Side-chain changes in a nanobody against a DUF126 domain-containing protein

The target was a DUF126 domain-containing protein from Actinomycetota, and the sequence used may represent a single domain of it.

Target sequence: MRGRCLHAGTAVGRVLVLSEPLSLWGGADAATGVITDERHPQCGELLGGRIVVMPGSRGSSSSASVLAEMLRAGVGPAGLVVPRADPILVIGALVAEELYGRGIPIVELADVSELRQNTSVRVTAVGEHAVIEEEA

Starting nanobody (VHH): QVQLQESGGGLVQAGGSLRLSCKASGITLSSLIVTWYRQAPGKERELVALIWKGRPLYTVDSVKGRFTISRDNVQNTVYLEMNNLKPEDTAVYYCNAIDVAVMKEYWGQGTQVTVSS

Modelled complex:
């Protein structure tokens, strides 16, 4: 699969496809990486170490700080895949990289339906381009 | 008490310029993510520009090349320099600041910008 690099990096992880949009602000615990929004179908699941496919983010700049803190604490996603560019998520990864050395790849992929739940994938985001490949 | 105070709004003709200021008291802006938002009547609030550690990190495409975000640490103030203003820039402009380390968010009360044709 080929997509656009929004934030550079490489990661390997199991895919977590979010079935509904998630606001990291108010919807995830920055200390644990747990989805805490009780109305989300995947409440109680862990973001940590996963390649998270987010169908949408409800944008306050507060979500950037939640992402950065999850990454600092070692409980954040290993990478993010989004159907449309999200400047707040990109800024969160940038801040985490610059403050803590813990940035992650963020990839724009127009059709995320090819990513299957719990599949192990490698994400490579470099320059303007990104590649997502199944890992054995 | 933490307060963000916007100023510098007003009425201006198309093609004109304004400089908005966001002055903080009770907190130092130098380490915070500082964002200008705007909200036109009947529209959702829109992120306009963002600065972190003195570095502009984002400017929305509709104002790119016309608006510039900057910071003055001595005056504890973040600016939005708005040039070549258009009627579609008419909105209430809000200052927002985020302390990443404690995940706290602060908002100003807003300043009105009106661009007449």

The site was mostly helical. It combined a polar stretch (target Ser61, Ser62 and Ser65) with a hydrophobic surface (Pro87, Ile88, Ile91, Leu94, Val95 and Leu99), and included the charged Glu69, Arg72 and Glu98.

Every structure here, and every gain, loss or tie, was computed rather than measured. Each mutant was built from and compared with the baseline, the best design up to that point. All changes were in the nanobody, and numbering runs sequentially along each chain rather than by an antibody scheme.

Mutant 1. L57N with Y58E underperformed the starting design in silico by a wide margin. In CDR2, Leu57 had rested against target Leu94, and Tyr58 against target Pro87. The mutant could not be placed reliably on the target, plausibly because polar and charged side chains suited these nonpolar partners poorly.

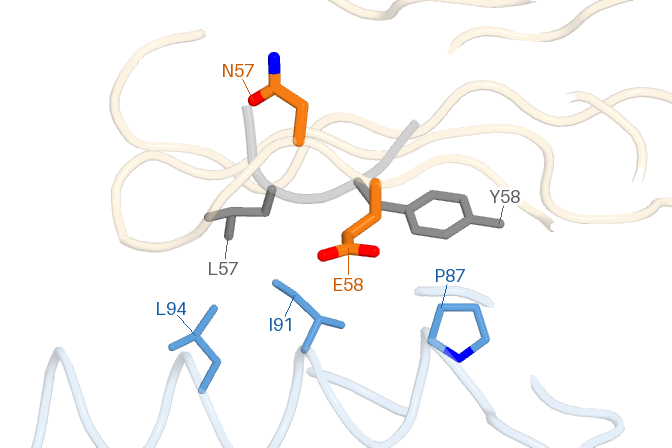
L57N and Y58E near target Pro87, Ile91 and Leu94, with old side chains gray, new ones orange and target residues blue, as in all the close-ups. Throughout, dashed lines are the polar contacts of just the one model drawn; the text counts only contacts that most of the models share.

Mutant 2. L50I and W52A together were predicted to bind much more weakly. Leu50 had contacted target Ile91, while the broad ring of Trp52 covered target Val95, Glu98 and Leu99. No dependable complex emerged. Losing that ring was a likely cost, although the branching of Ile50 may also have mattered.

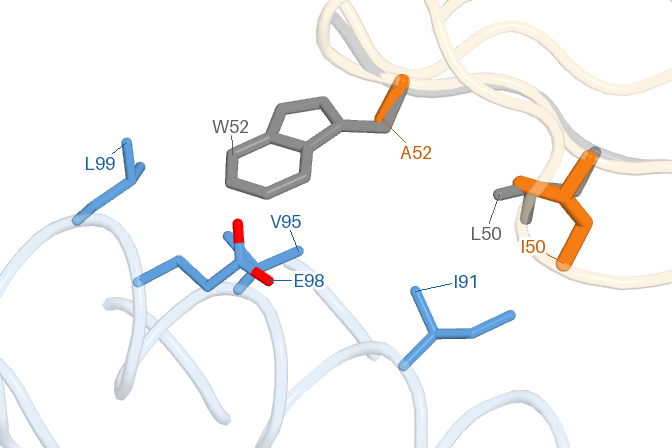
W52A and L50I overlaid on the baseline pose, with target Ile91, Val95, Glu98 and Leu99.

Mutant 3. Combining I33V, L50K and I98V led to far weaker predicted binding. Ile33 in CDR1 had grazed target Val95, and Ile98 in CDR3 had lain against target Ser61 and Ser62. The new arrangement was uncertain, but a charged Lys50 would be an awkward neighbor for target Ile91.

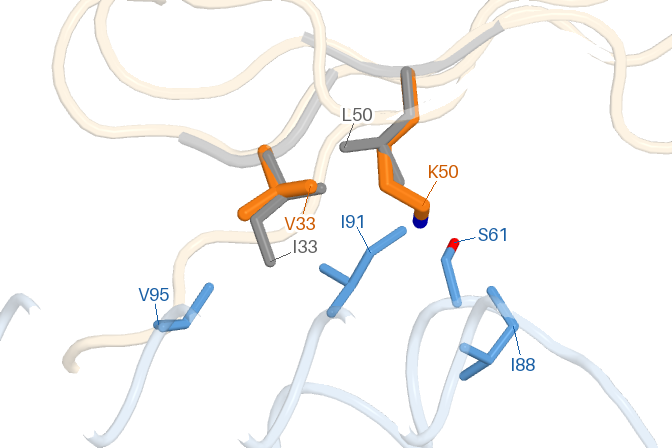
L50K and I33V superimposed on the baseline pose, with target Ser61, Ile88, Ile91 and Val95.

Mutant 4. The I33R and Y58A pair underperformed badly in silico and gave no trustworthy binding geometry. Arginine may have been too long and charged for the spot beside target Val95, and alanine too short to replace the tyrosine on target Pro87.

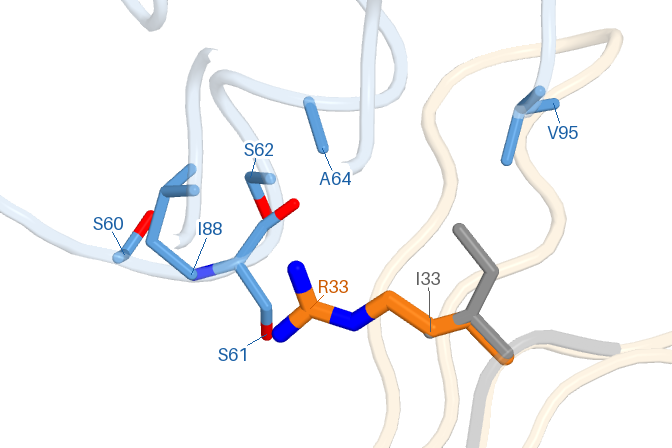
I33R laid onto the baseline pose, with target Ser61, Ser62, Ile88 and Val95 among the residues drawn.

Mutant 5. With I33E and Y58N, the nanobody was expected to bind much more weakly. Again its position was unresolved. Neither charge at position 33 had helped, perhaps because target Val95 offered it no partner, but position 58 had lost its ring both times too.

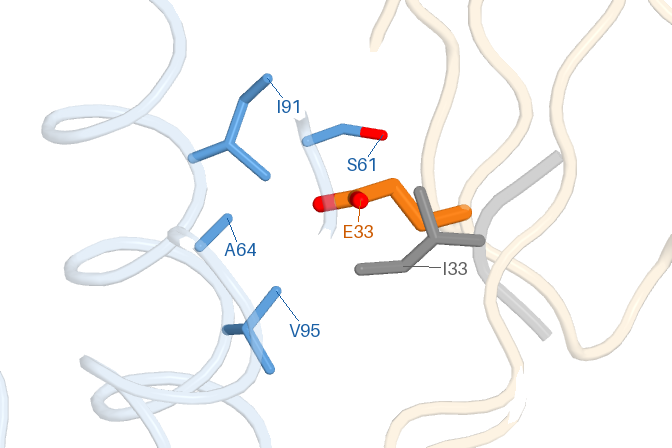
I33E near target Ser61, Ala64, Ile91 and Val95.

Mutant 6. W52F plus R55H fell far below the baseline in silico. Phenylalanine offered less surface than Trp52, and the shorter, mostly neutral histidine was unlikely to preserve the salt bridge from Arg55 to target Glu98. Without a credible model of the complex, both explanations remained inferences.

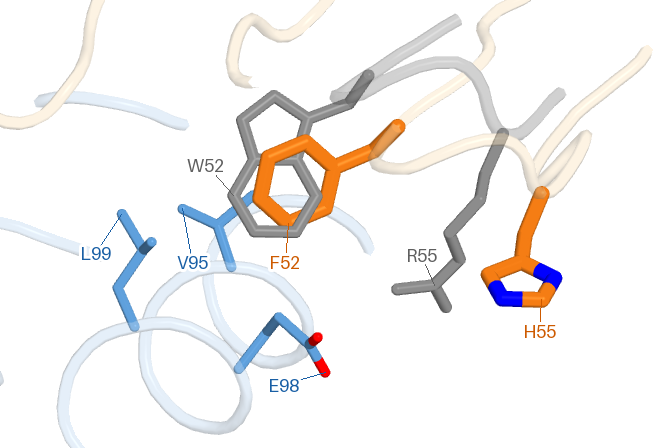
W52F and R55H beside target Val95, Glu98 and Leu99.

Mutant 7. T35S, L50K and E105Q made predicted binding far weaker. Thr35 had lightly touched target Ser61, and Glu105 in CDR3 had hydrogen-bonded to target Ser62. The mutant found no convincing orientation. As in mutant 3, lysine beside target Ile91 was a suspect, though it was never tested alone.

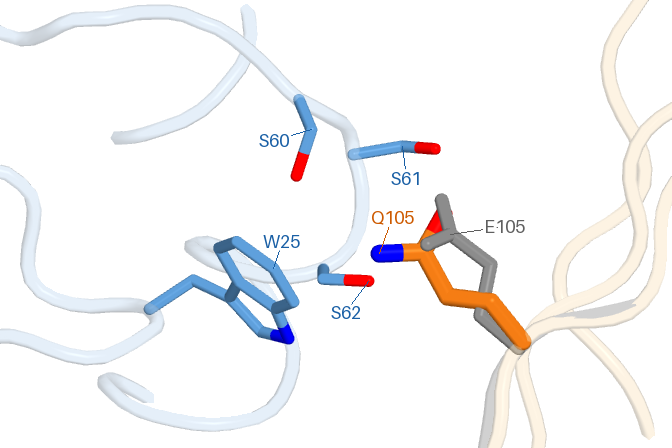
E105Q overlaid on the baseline pose, with target Trp25, Ser60, Ser61 and Ser62.

Mutant 8. I33L with M103Y underperformed heavily in silico. Leu33 settled against target Ile91. In CDR3, Met103 had contacted target Ala30, Ser65, Val66 and Glu69, whereas Tyr103 kept Ser65 and Glu69 but traded the others for Trp25. A rigid ring may have fitted less well than an aliphatic chain, though the contacts hardly explained so large a drop.

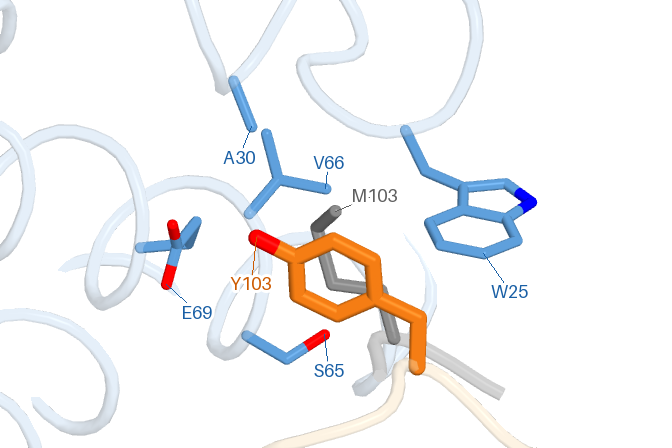
M103Y among target Trp25, Ala30, Ser65, Val66 and Glu69.

Mutant 9. K53R, D99N and A101R together outperformed the baseline in silico. In CDR2, Lys53 had only brushed target Leu99, but Arg53 formed a salt bridge with target Glu98. Position 99 still made no lasting contact, and Arg101 newly skimmed target Leu99 and Tyr100. The salt bridge was the most visible explanation, although the added positive charge may also have suited the site's glutamates. All three changes entered the baseline.

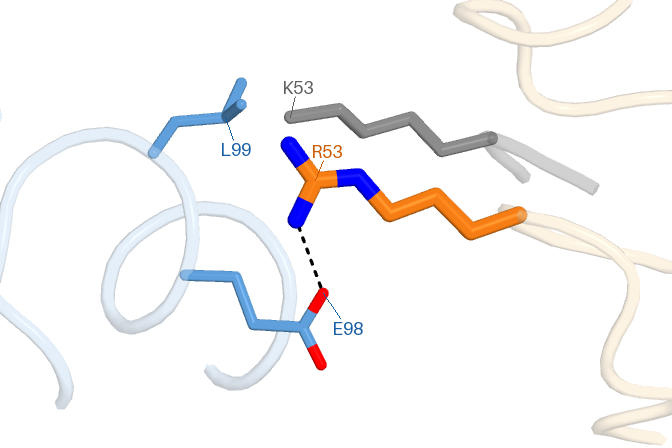
K53R beside target Glu98 and Leu99.

Mutant 10. N99I and M103L left predicted binding about the same. Ile99 stayed clear of the target, and Leu103 retained methionine's contacts except for target Ala30. Arg101 came to lie against target Arg72, where extra packing may have been offset by like-charge repulsion. Neither change was kept at this point.

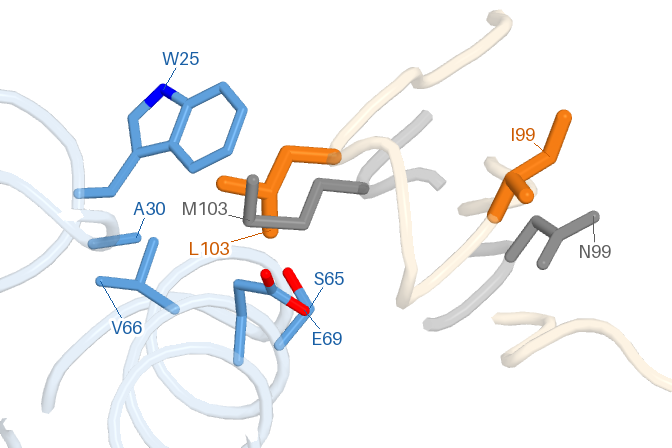
M103L and N99I, with target Trp25, Ala30, Ser65, Val66 and Glu69.

Mutant 11. Y58I paired with E105Q was predicted to bind much more weakly. Ile58 kept target Pro87 and added Ile91, while framework Leu47 lost contact with target Ile88. Gln105 merely skirted target Trp25 and Ser62, without the hydrogen bond that glutamate had made. That loss may have outweighed the new packing.

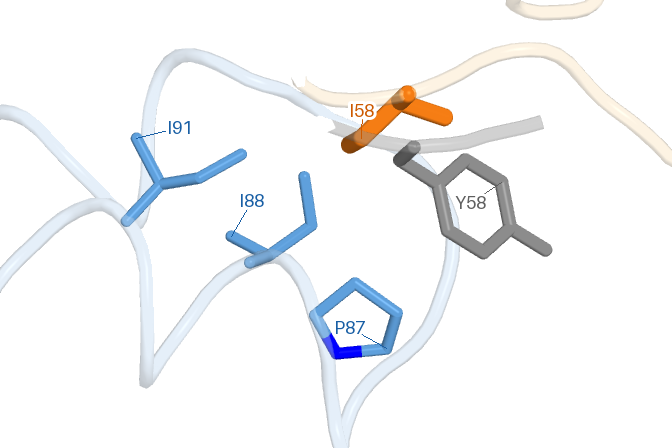
Y58I near target Pro87, Ile88 and Ile91.

Mutant 12. R55K, V100L and E105D sharply underperformed in silico, leaving no reliable model of the complex. Each change preserved chemical character but altered shape. Lysine and aspartate may have fallen short of target Glu98 and Ser62, respectively, and leucine may have crowded the space Val100 occupied against target Ser65, Val95 and Leu99.

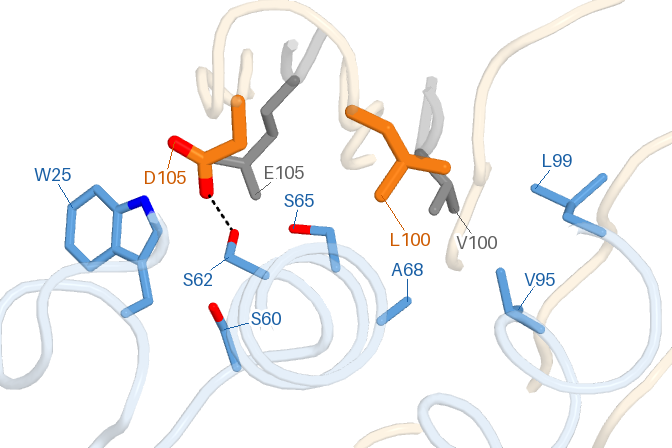
V100L and E105D, with target Ser62, Ser65, Val95 and Leu99 among the residues drawn.

Mutant 13. For T35R, R55K and I98M, the prediction was much weaker binding. Thr35 and Ile98 had both sat by target Ser61, where longer side chains may not have had room, and the arginine that paired with target Glu98 was replaced at position 55. The placement was too uncertain to distinguish these effects.

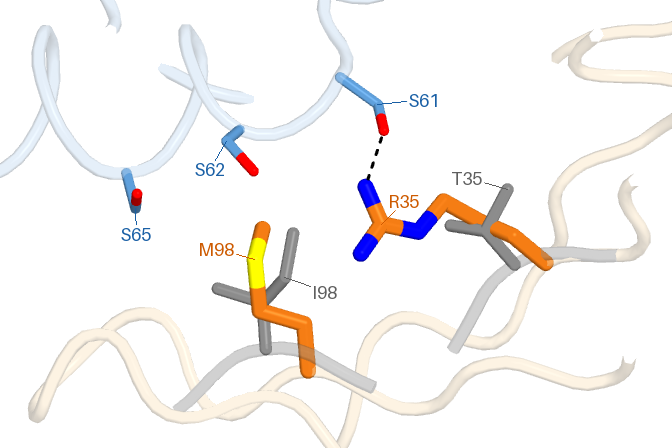
I98M and T35R near target Ser61, Ser62 and Ser65.

Mutant 14. I33V, W52Y and R101L substantially underperformed in silico. Val33 rested on target Ile91 and Leu101 on target Leu99, but Tyr52 held only target Val95, where tryptophan had also reached Leu99. Elsewhere, Ile98 lost target Ser62 and Met103 lost target Ala30. The smaller ring may have contributed to this looser fit.

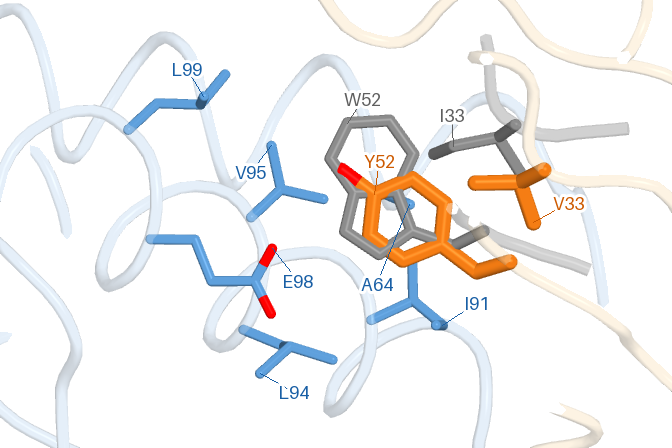
W52Y and I33V, with target Ile91, Leu94, Val95, Glu98 and Leu99 among the residues drawn.

Mutant 15. Y58N with E105Y was predicted to bind far more weakly, and its orientation remained in doubt. Asparagine offered little nonpolar surface to target Pro87, and a bulky tyrosine probably could not reproduce the hydrogen bond from Glu105 to target Ser62.

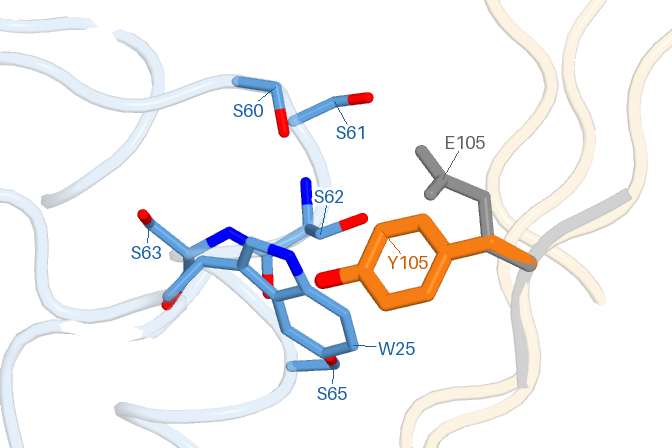
E105Y superimposed on the baseline pose, with target Trp25, Ser61, Ser62 and Ser65 among the residues drawn.

Mutant 16. I98N and M103L were predicted to bind more tightly. Where isoleucine had simply pressed against target Ser61 and Ser62, the amide of Asn98 hydrogen-bonded to both. Leu103 contacted target Ser65, Val66 and Glu69 but gave up Ala30. Since M103L had been part of a neutral pair in mutant 10, matching asparagine to the serines was the likelier source of the gain. Both changes were carried forward.

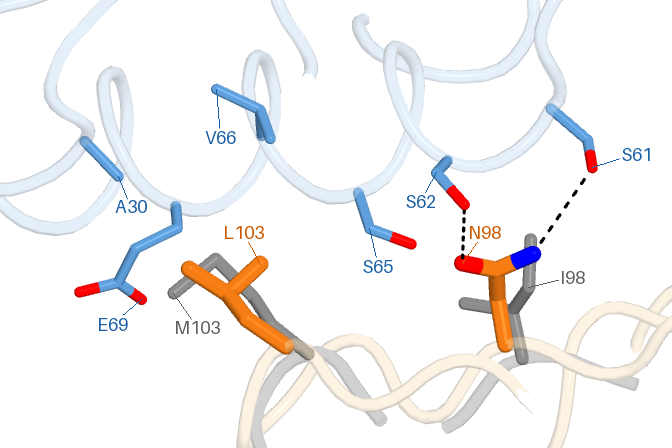
M103L and I98N, with target Ala30, Ser61, Ser62, Ser65, Val66 and Glu69.

Mutant 17. S31P with W52L underperformed in silico. Position 31 in CDR1 had no stable target contact before or after. Leu52 kept target Val95, Glu98 and Leu99 but lost Leu94, which tryptophan had reached in this baseline. Arg53 exchanged its salt bridge for a hydrogen bond to the backbone of target Glu98, and Leu57 left target Ile91. The smaller side chain may have unsettled CDR2, though proline could also have played a part.

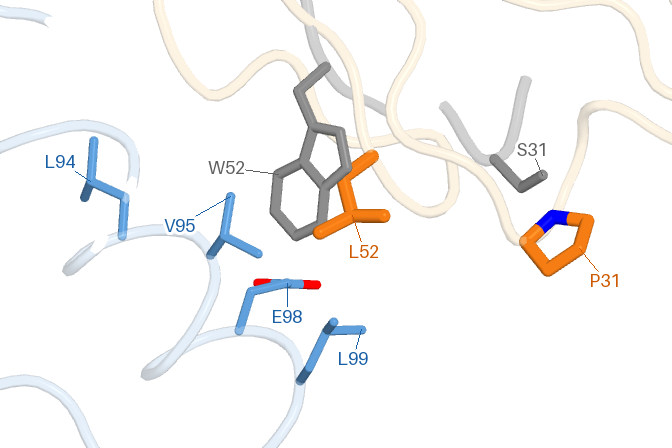
W52L and S31P, with target Leu94, Val95, Glu98 and Leu99.

Mutant 18. Y58L and V102L outperformed the baseline in silico. Leu58 kept target Pro87 and added Ile91, while position 102 remained out of steady contact. Leu47 lost target Ile88, and Arg101 lay against target Arg72 despite their like charges. Wider hydrophobic contact at position 58 may have helped. Ile58 had reached the same partners in mutant 11, so that mutant's drop may have reflected E105Q or isoleucine's shape. Both changes were kept.

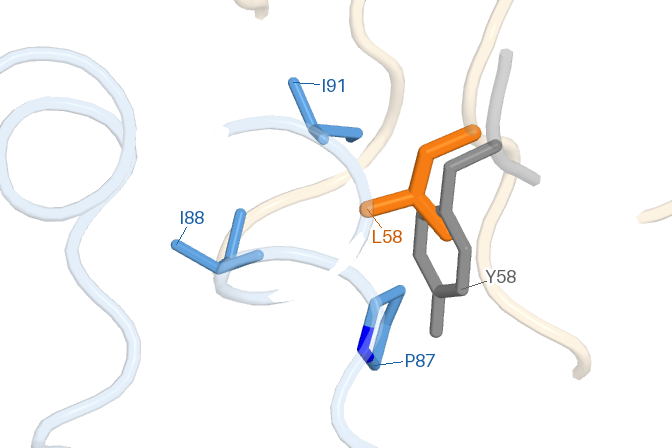
Y58L near target Pro87, Ile88 and Ile91.

Mutant 18 was the best design overall, carrying K53R, Y58L, I98N, D99N, A101R, V102L and M103L. It was predicted to bind much more tightly than the starting nanobody, with a confidently modelled interface.

Final sequence: QVQLQESGGGLVQAGGSLRLSCKASGITLSSLIVTWYRQAPGKERELVALIWRGRPLLTVDSVKGRFTISRDNVQNTVYLEMNNLKPEDTAVYYCNANNVRLLKEYWGQGTQVTVSS

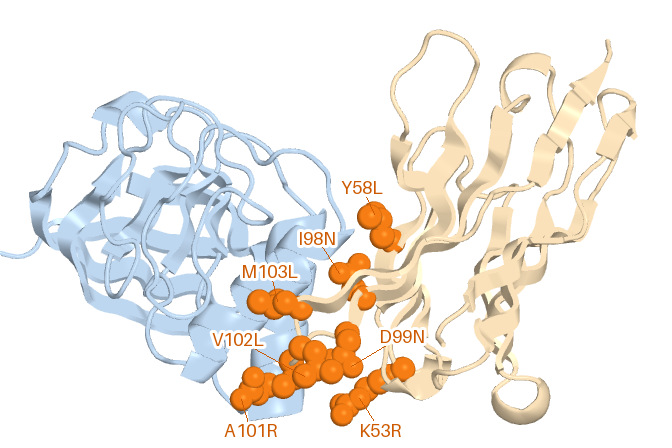
The final complex, with the target pale blue, the nanobody pale orange and side chains that differ from the start as orange spheres.

For this target, the predictions favored hydrogen-bonding partners around the serines. In the final model, nanobody Thr35, Tyr37 and Asn96 bonded to target Ser61, and Asn98 and Glu105 to target Ser62. They favored nonpolar side chains over the hydrophobic surface, with leucines at 50, 57 and 58 on target Ile91, Leu58 also on Pro87, and a large Trp52 across target Leu94, Val95, Glu98 and Leu99. Aliphatic Val100 and Leu103 flanked target Ser65. Arginines suited the acidic residues: Arg53 and Arg55 paired with target Glu98, and Arg101 with target Glu69, albeit close to Arg72.

The predictions argued against shrinking Trp52, replacing Arg55 or Glu105, placing charged or polar residues at 33, 50, 57 or 58, and adding bulk beside the serines. Because every mutant combined changes, these preferences were inferred from patterns rather than established for any single position.